# Substitutions in a minibinder against a putative pterin-4-alpha-carbinolamine dehydratase

The target is a putative pterin-4-alpha-carbinolamine dehydratase from Actinomycetota.

Target sequence: MARLTDDEVATRLEGSEWRQEGEAIERDLRFPDFALAIAFVDRVAEVAEAANHHPDILVHGWNKVRLTLSTHSEGGLTEADFALARRLDELAA

Its site includes a helix spanning Phe34 to Glu49, a strand from Asp56 to His60, and nearby residues such as His54, Trp62, His72 and Ser73.

Starting binder, 87 residues: MKLEDLYDAARGIGAKWSDEDYITFEAEYESENGDYSYIRIEAPKSVPKEVFINAFRRLYRIFSKSKDEEMRKMAEKLKELIEELAS

A model of the two together, with the target as the first chain:
Amino acid sequence: MARLTDDEVATRLEGSEWRQEGEAIERDLRFPDFALAIAFVDRVAEVAEAANHHPDILVHGWNKVRLTLSTHSEGGLTEADFALARRLDELAA
Amino acid sequence: MKLEDLYDAARGIGAKWSDEDYITFEAEYESENGDYSYIRIEAPKSVPKEVFINAFRRLYRIFSKSKDEEMRKMAEKLKELIEELAS
Repeated sequence: MARLTDDEVATRLEGSEWRQEGEAIERDLRFPDFALAIAFVDRVAEVAEAANHHPDILVHGWNKVRLTLSTHSEGGLTEADFALARRLDELAA
Repeated sequence: MKLEDLYDAARGIGAKWSDEDYITFEAEYESENGDYSYIRIEAPKSVPKEVFINAFRRLYRIFSKSKDEEMRKMAEKLKELIEELAS
């Protein structure tokens, strides 16, 4: 899958919960407690495995999750990153 | 079992201590197509071990059925950690 141009990335980020950080996009989420944060992580893992594309997952501050998406083999962002981001937004809704 | 005991059990999958209030679990892997990802969980020491065990069991079930061999290897390391935590 081909790496997106800067303009293509900017278009996909319009109105998005995700923000660009270098060659990746990130989303920060907060939960009522650690148990719910980790339950969300389990669901993220399920979606990522089904998509065969995996975010970095950071659980920190007892109740916060940061998701990071990039296509490392392409050195940046691809449509797979944004397709997975949309699926993960549905989990967070 | 105390969360400090988890550190010794997790050593083979990249577990690390973070600070006095947290125990950090970290696992990193590279897929066959060269993509790289990680999971890092900074757990408060006050969290009951059962919360960890339940989360790791769910991750094991997901990753053990992966089409990606490296994810299946990760799952086997998670299985070892789960068995140690549950003992």

The binder's second strand pairs with the target strand, while its second helix lies against the target helix. Every structure and binding effect here is computed rather than measured. Each round modifies the reference, meaning the best design so far. From here on, residues belong to the binder unless assigned to the target.

## Round 1: G34H, E42S, V51L

Suppose a colleague expects these substitutions to weaken binding: do you agree? The prediction does, and the reference stays. Originally, Gly34 grazes target His72, Glu42 pairs with target Val59 and rests against target His60, and Val51 contacts target Phe34 and Ala35. The variant has no reliable pose, so the cause is unresolved.

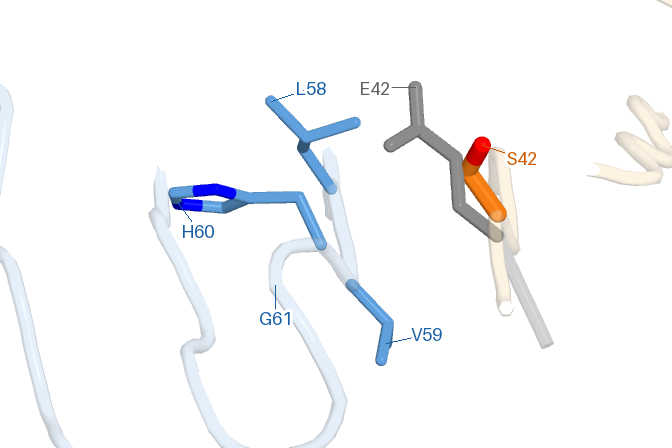
E42S by target Val59 and His60, with the old side chain gray, the new orange and target residues blue. Throughout, dashed lines are the polar contacts of just the one model drawn; the text counts only contacts that most of the models share.

## Round 2: N33I, R40N, L59F

Does this trio improve, impair or maintain binding? It greatly impairs predicted binding and is dropped. In the reference, Asn33 and Leu59 only brush the target, whereas Arg40 pairs with its strand and lies against its Leu58. Shorter asparagine might lose that packing, but no dependable pose confirms this.

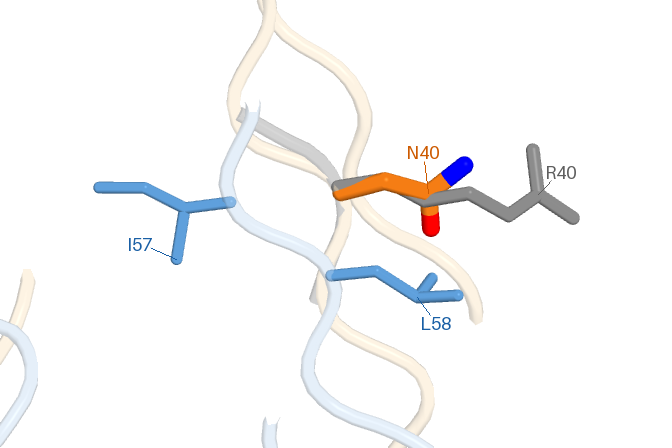
R40N beside target Ile57 and Leu58.

## Round 3: Y22F, D35N, P44V

Would these substitutions mature affinity? No, computed affinity falls sharply, and the reference stands. Tyr22 originally skims target Trp62, Asp35 hydrogen-bonds to target Ser73, and Pro44 nestles against target Phe34 and Trp62. Both ends of the pairing strand change, and with the variant's placement uncertain, no single substitution can be blamed.

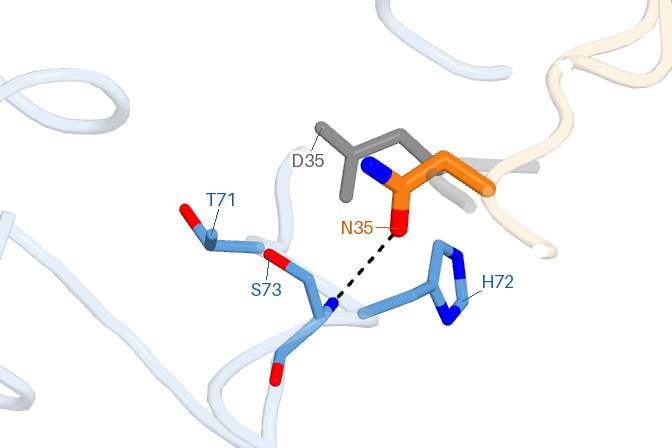
D35N near target Thr71, His72 and Ser73.

## Round 4: Y22G, S64K, M71K

Is this a gain, a loss or neutral? It is a predicted loss, so we keep the reference. Ser64 and Met71 have no lasting target contact, and Tyr22 has little. Glycine in a strand or lysine replacing methionine could unsettle the binder's fold, though the variant yields no trustworthy pose to inspect.

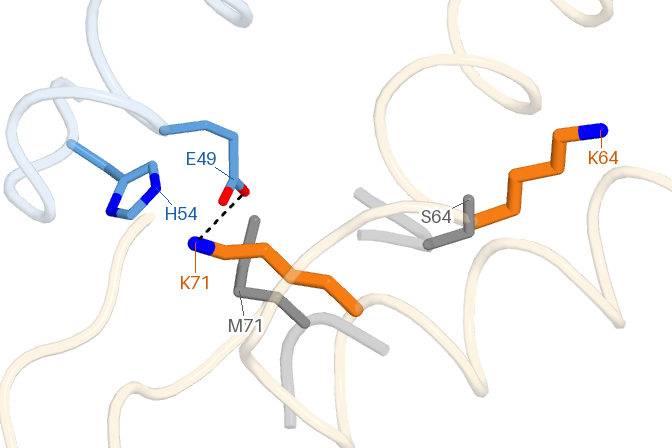
M71K and S64K with target Glu49 and His54.

## Round 5: F52L

Would F52L tighten or loosen the grip? It tightens the modelled grip, and this variant becomes the reference. Phe52, in the second helix, has no steady partner on the target, but Leu52 meets target Phe34. The smaller hydrophobic side chain probably fits more readily beside that ring.

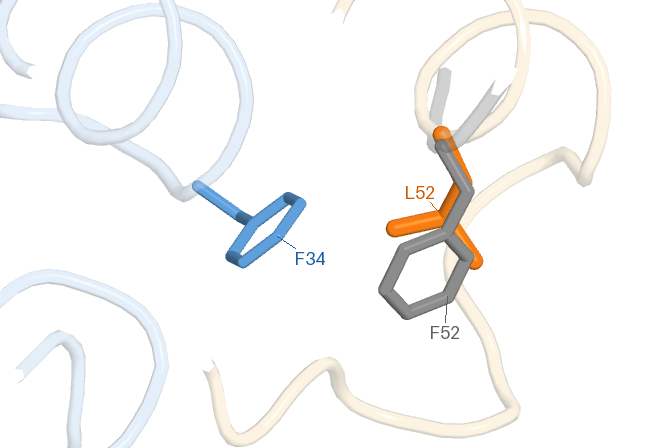
F52L beside target Phe34.

## Round 6: A15G, D35E, R61N

Are these positive, negative or null for affinity? The prediction is positive, and all three carry forward. Glu35 keeps aspartate's hydrogen bonds to target His72 and Ser73 and adds packing against target Thr71 and Ser73. Its extra methylene plausibly helps, although positions 15 and 61, both off the interface, may contribute.

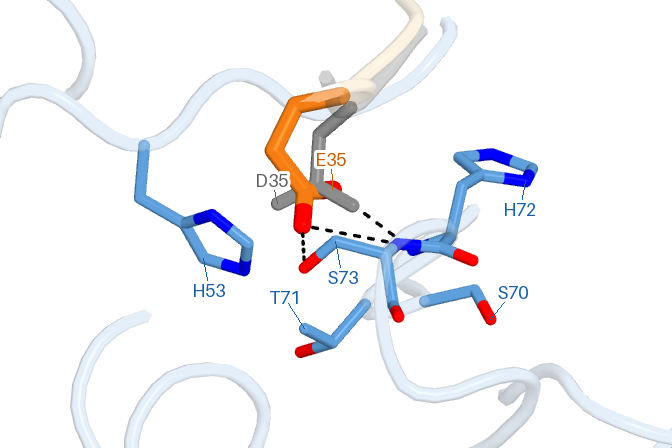
D35E near target Thr71, His72 and Ser73.

## Round 7: A9K, Y38V, A43V

Is it true that this variant binds more poorly? Yes, by prediction, so it is set aside. Position 9 stays off the interface, Val38 keeps its backbone bonds but loses packing against target Asp56, and Val43 still meets target Phe34. The pose shifts, bringing Ala55 onto that ring while Val47 and Leu52 leave it, perhaps through crowding at position 43.

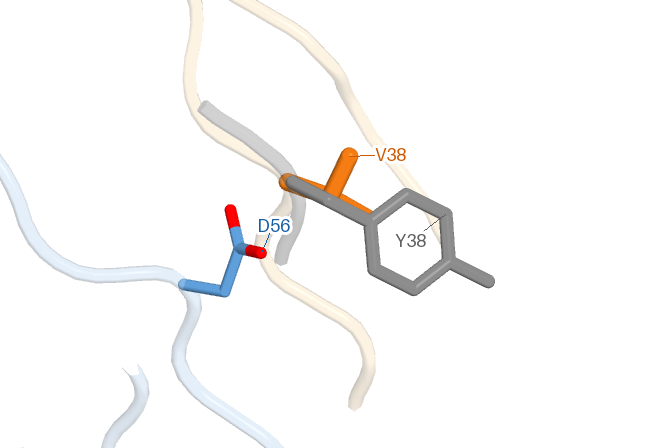
Y38V beside target Asp56.

## Round 8: G34T, A43F, F63M

What is your estimate for these three? Predicted binding is much weaker, and none is kept. Phe43 still contacts target Phe34, but Thr34 loses glycine's faint contacts and Met63 leaves target Ala45. The binder shifts, and Glu35 loses its bonds to the target backbone. Bulk at position 43 is again a suspect, though never tested alone.

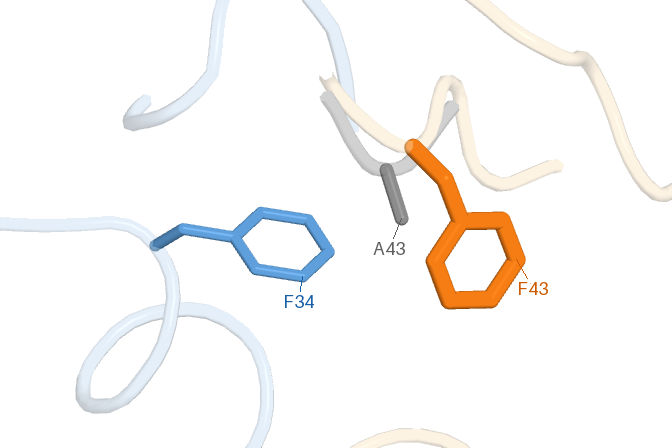
A43F beside target Phe34.

## Round 9: L59E

Does L59E count as affinity maturation? No, it erodes predicted affinity, so leucine stays. Leu59, in the second helix, rests against target Asp42. Glutamate puts a second negative charge beside that carboxylate, making repulsion the likely explanation.

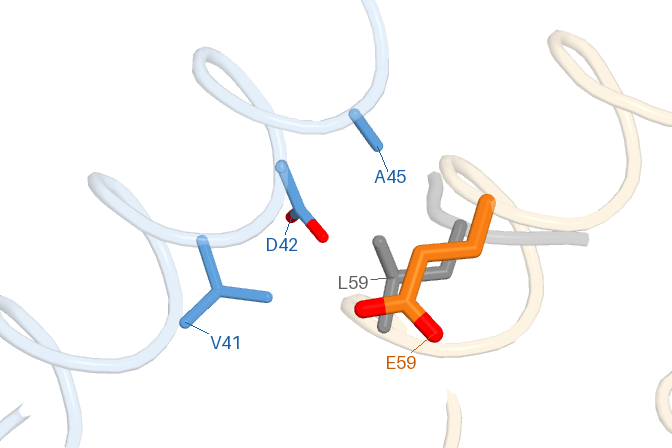
L59E near target Val41, Asp42 and Ala45.

## Round 10: W17K

Would you label W17K a gain, a loss or neutral? It is computed to be about neutral, leaving the reference unchanged. Neither tryptophan nor lysine at this loop position steadily touches the target, which probably explains the indifference.

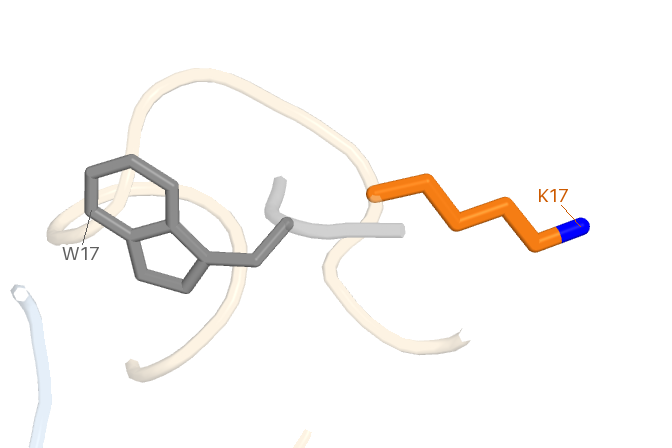
W17K, with the old binder overlaid on the new pose and no target residue close enough to draw.

## Round 11: E42K, L59I, K67L

Does the grip tighten or loosen here? It is predicted to loosen, and the reference holds. Lys42 preserves glutamate's contacts, Ile59 keeps target Asp42 and adds target Ala45, and position 67 still grazes target Glu49. Elsewhere, some contacts form while others vanish, including Glu35 against target Thr71. These exchanges do not clearly explain the loss.

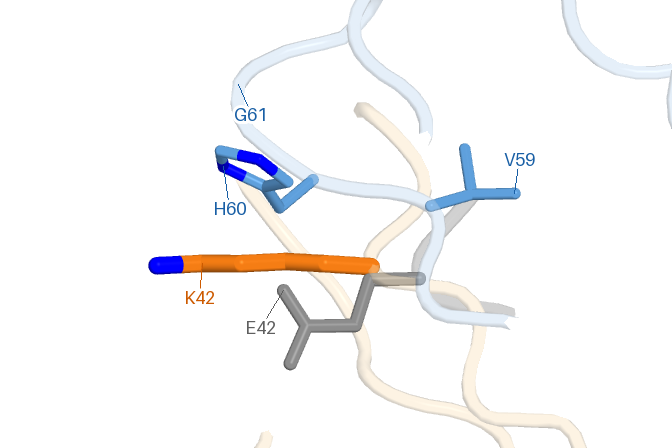
E42K near target Val59, His60 and Gly61.

## Round 12: I41W, E42M, R58Y

How would you rate this set? It is strongly negative for predicted affinity and is discarded. In the reference, Ile41 fits among target Phe34, Ile38 and Val59, Glu42 pairs with the target strand, and Arg58 forms a salt bridge with target Asp42. Tryptophan may overfill the hydrophobic patch, and tyrosine lacks arginine's charge, but no convincing pose emerges to test either idea.

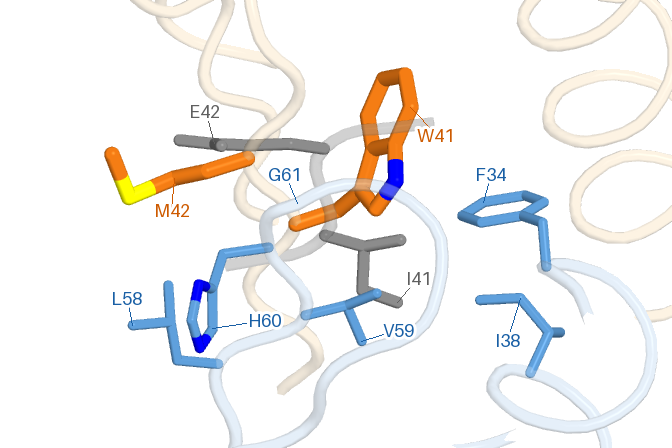
E42M and I41W with target Phe34, Ile38, Val59 and His60.

## Round 13: Y38N

Your neighbor thinks Y38N weakens binding: is that so? No, predicted binding is comparable, and the reference remains. Asparagine gives up tyrosine's packing against target Asp56 but retains the backbone hydrogen bonds to target Asp56 and Ile57. This strand position appears to work mainly through its backbone.

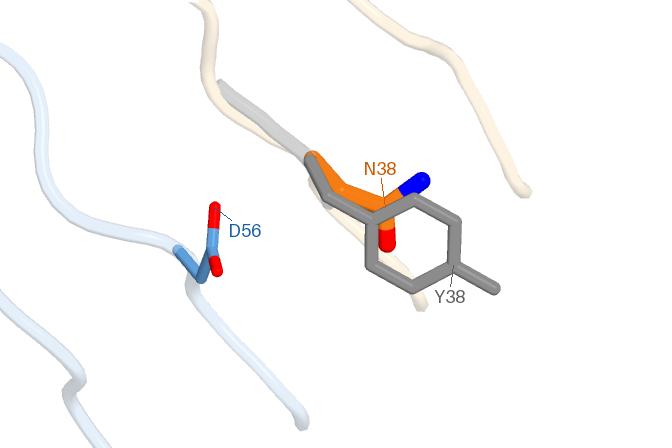
Y38N beside target Asp56.

## Round 14: W17M, E35D, F63I

Will binding improve, suffer or hold? It roughly holds in the prediction, so nothing is adopted. Position 17 stays remote, Asp35 bonds to target Ser73 but loses target Thr71 and His72, and Ile63 only skims target Ala45, where phenylalanine packs. Ile62 gains contact with target Asp42, possibly compensating. The result cautions against crediting Glu35 alone for round 6.

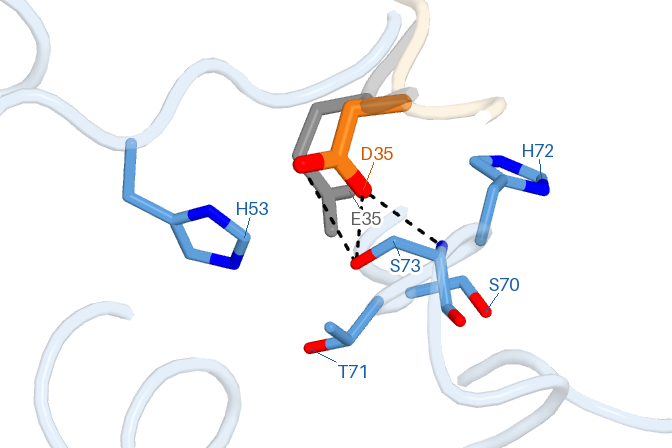
E35D near target Thr71, His72 and Ser73.

## Round 15: Y29Q

Would Y29Q mature affinity? No, computed affinity stays about flat, and tyrosine is retained. Tyr29, on the first strand, both touches and hydrogen-bonds to target His54, while glutamine sustains neither interaction. Those contacts therefore seem dispensable.

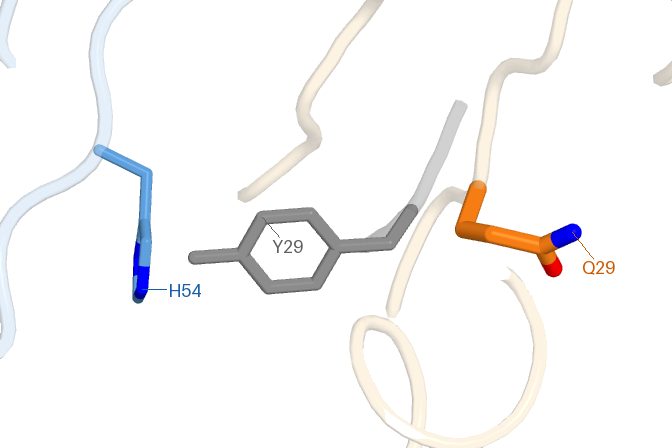
Y29Q with target His54.

## Round 16: A27F, Y29W, Y38V

Gain, loss or neutral for this combination? It is a predicted gain and becomes the reference. Position 27 stays off the target, Trp29 lies against target His54 without tyrosine's hydrogen bond, and Val38 retains both its backbone bonds and packing against target Asp56. Val51 also gains contact with target Phe34. A broader ring and a strand-favoring valine may help, but neither is isolated, and Y38V also appears in round 7's loss.

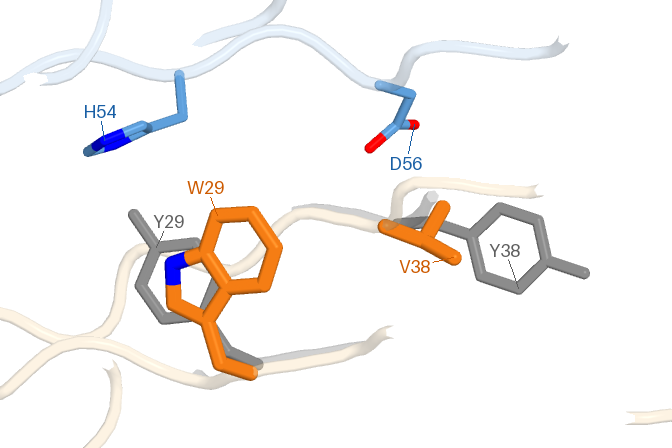
Y38V and Y29W with target Asp56 and His54.

## What this target wants

The best design comes from round 16 and is predicted to bind far better than the start. It carries A15G, A27F, Y29W, D35E, Y38V, F52L and R61N.

Final sequence: MKLEDLYDAARGIGGKWSDEDYITFEFEWESENGEYSVIRIEAPKSVPKEVLINAFRRLYNIFSKSKDEEMRKMAEKLKELIEELAS

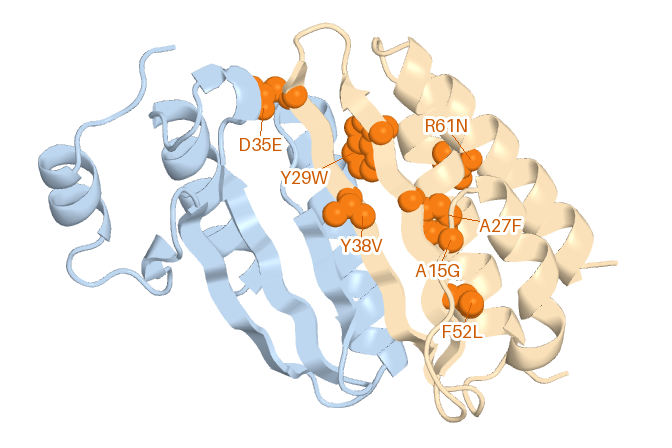
The final complex, with the target pale blue, the binder pale orange and substituted side chains as orange spheres.

The predictions favor a binder strand whose backbone at positions 38, 40 and 42 pairs with target Ile57 and Val59, with some side-chain freedom at 38. Around target Phe34 and Ile38, they favor small to medium hydrophobic residues: Ile41, Ala43, Pro44, Val47, Val51, Leu52 and Ala55. The preferred design also sets an acidic residue at 35 beside target Ser73, Arg58 and Leu59 against target Asp42, Ile62 along the target helix, and tryptophan at the tolerant position 29 against target His54.

The clearest thing to avoid is negative charge at position 59. Enlarging positions 41 or 43 also looks unfavorable, although that evidence comes only from combined substitutions.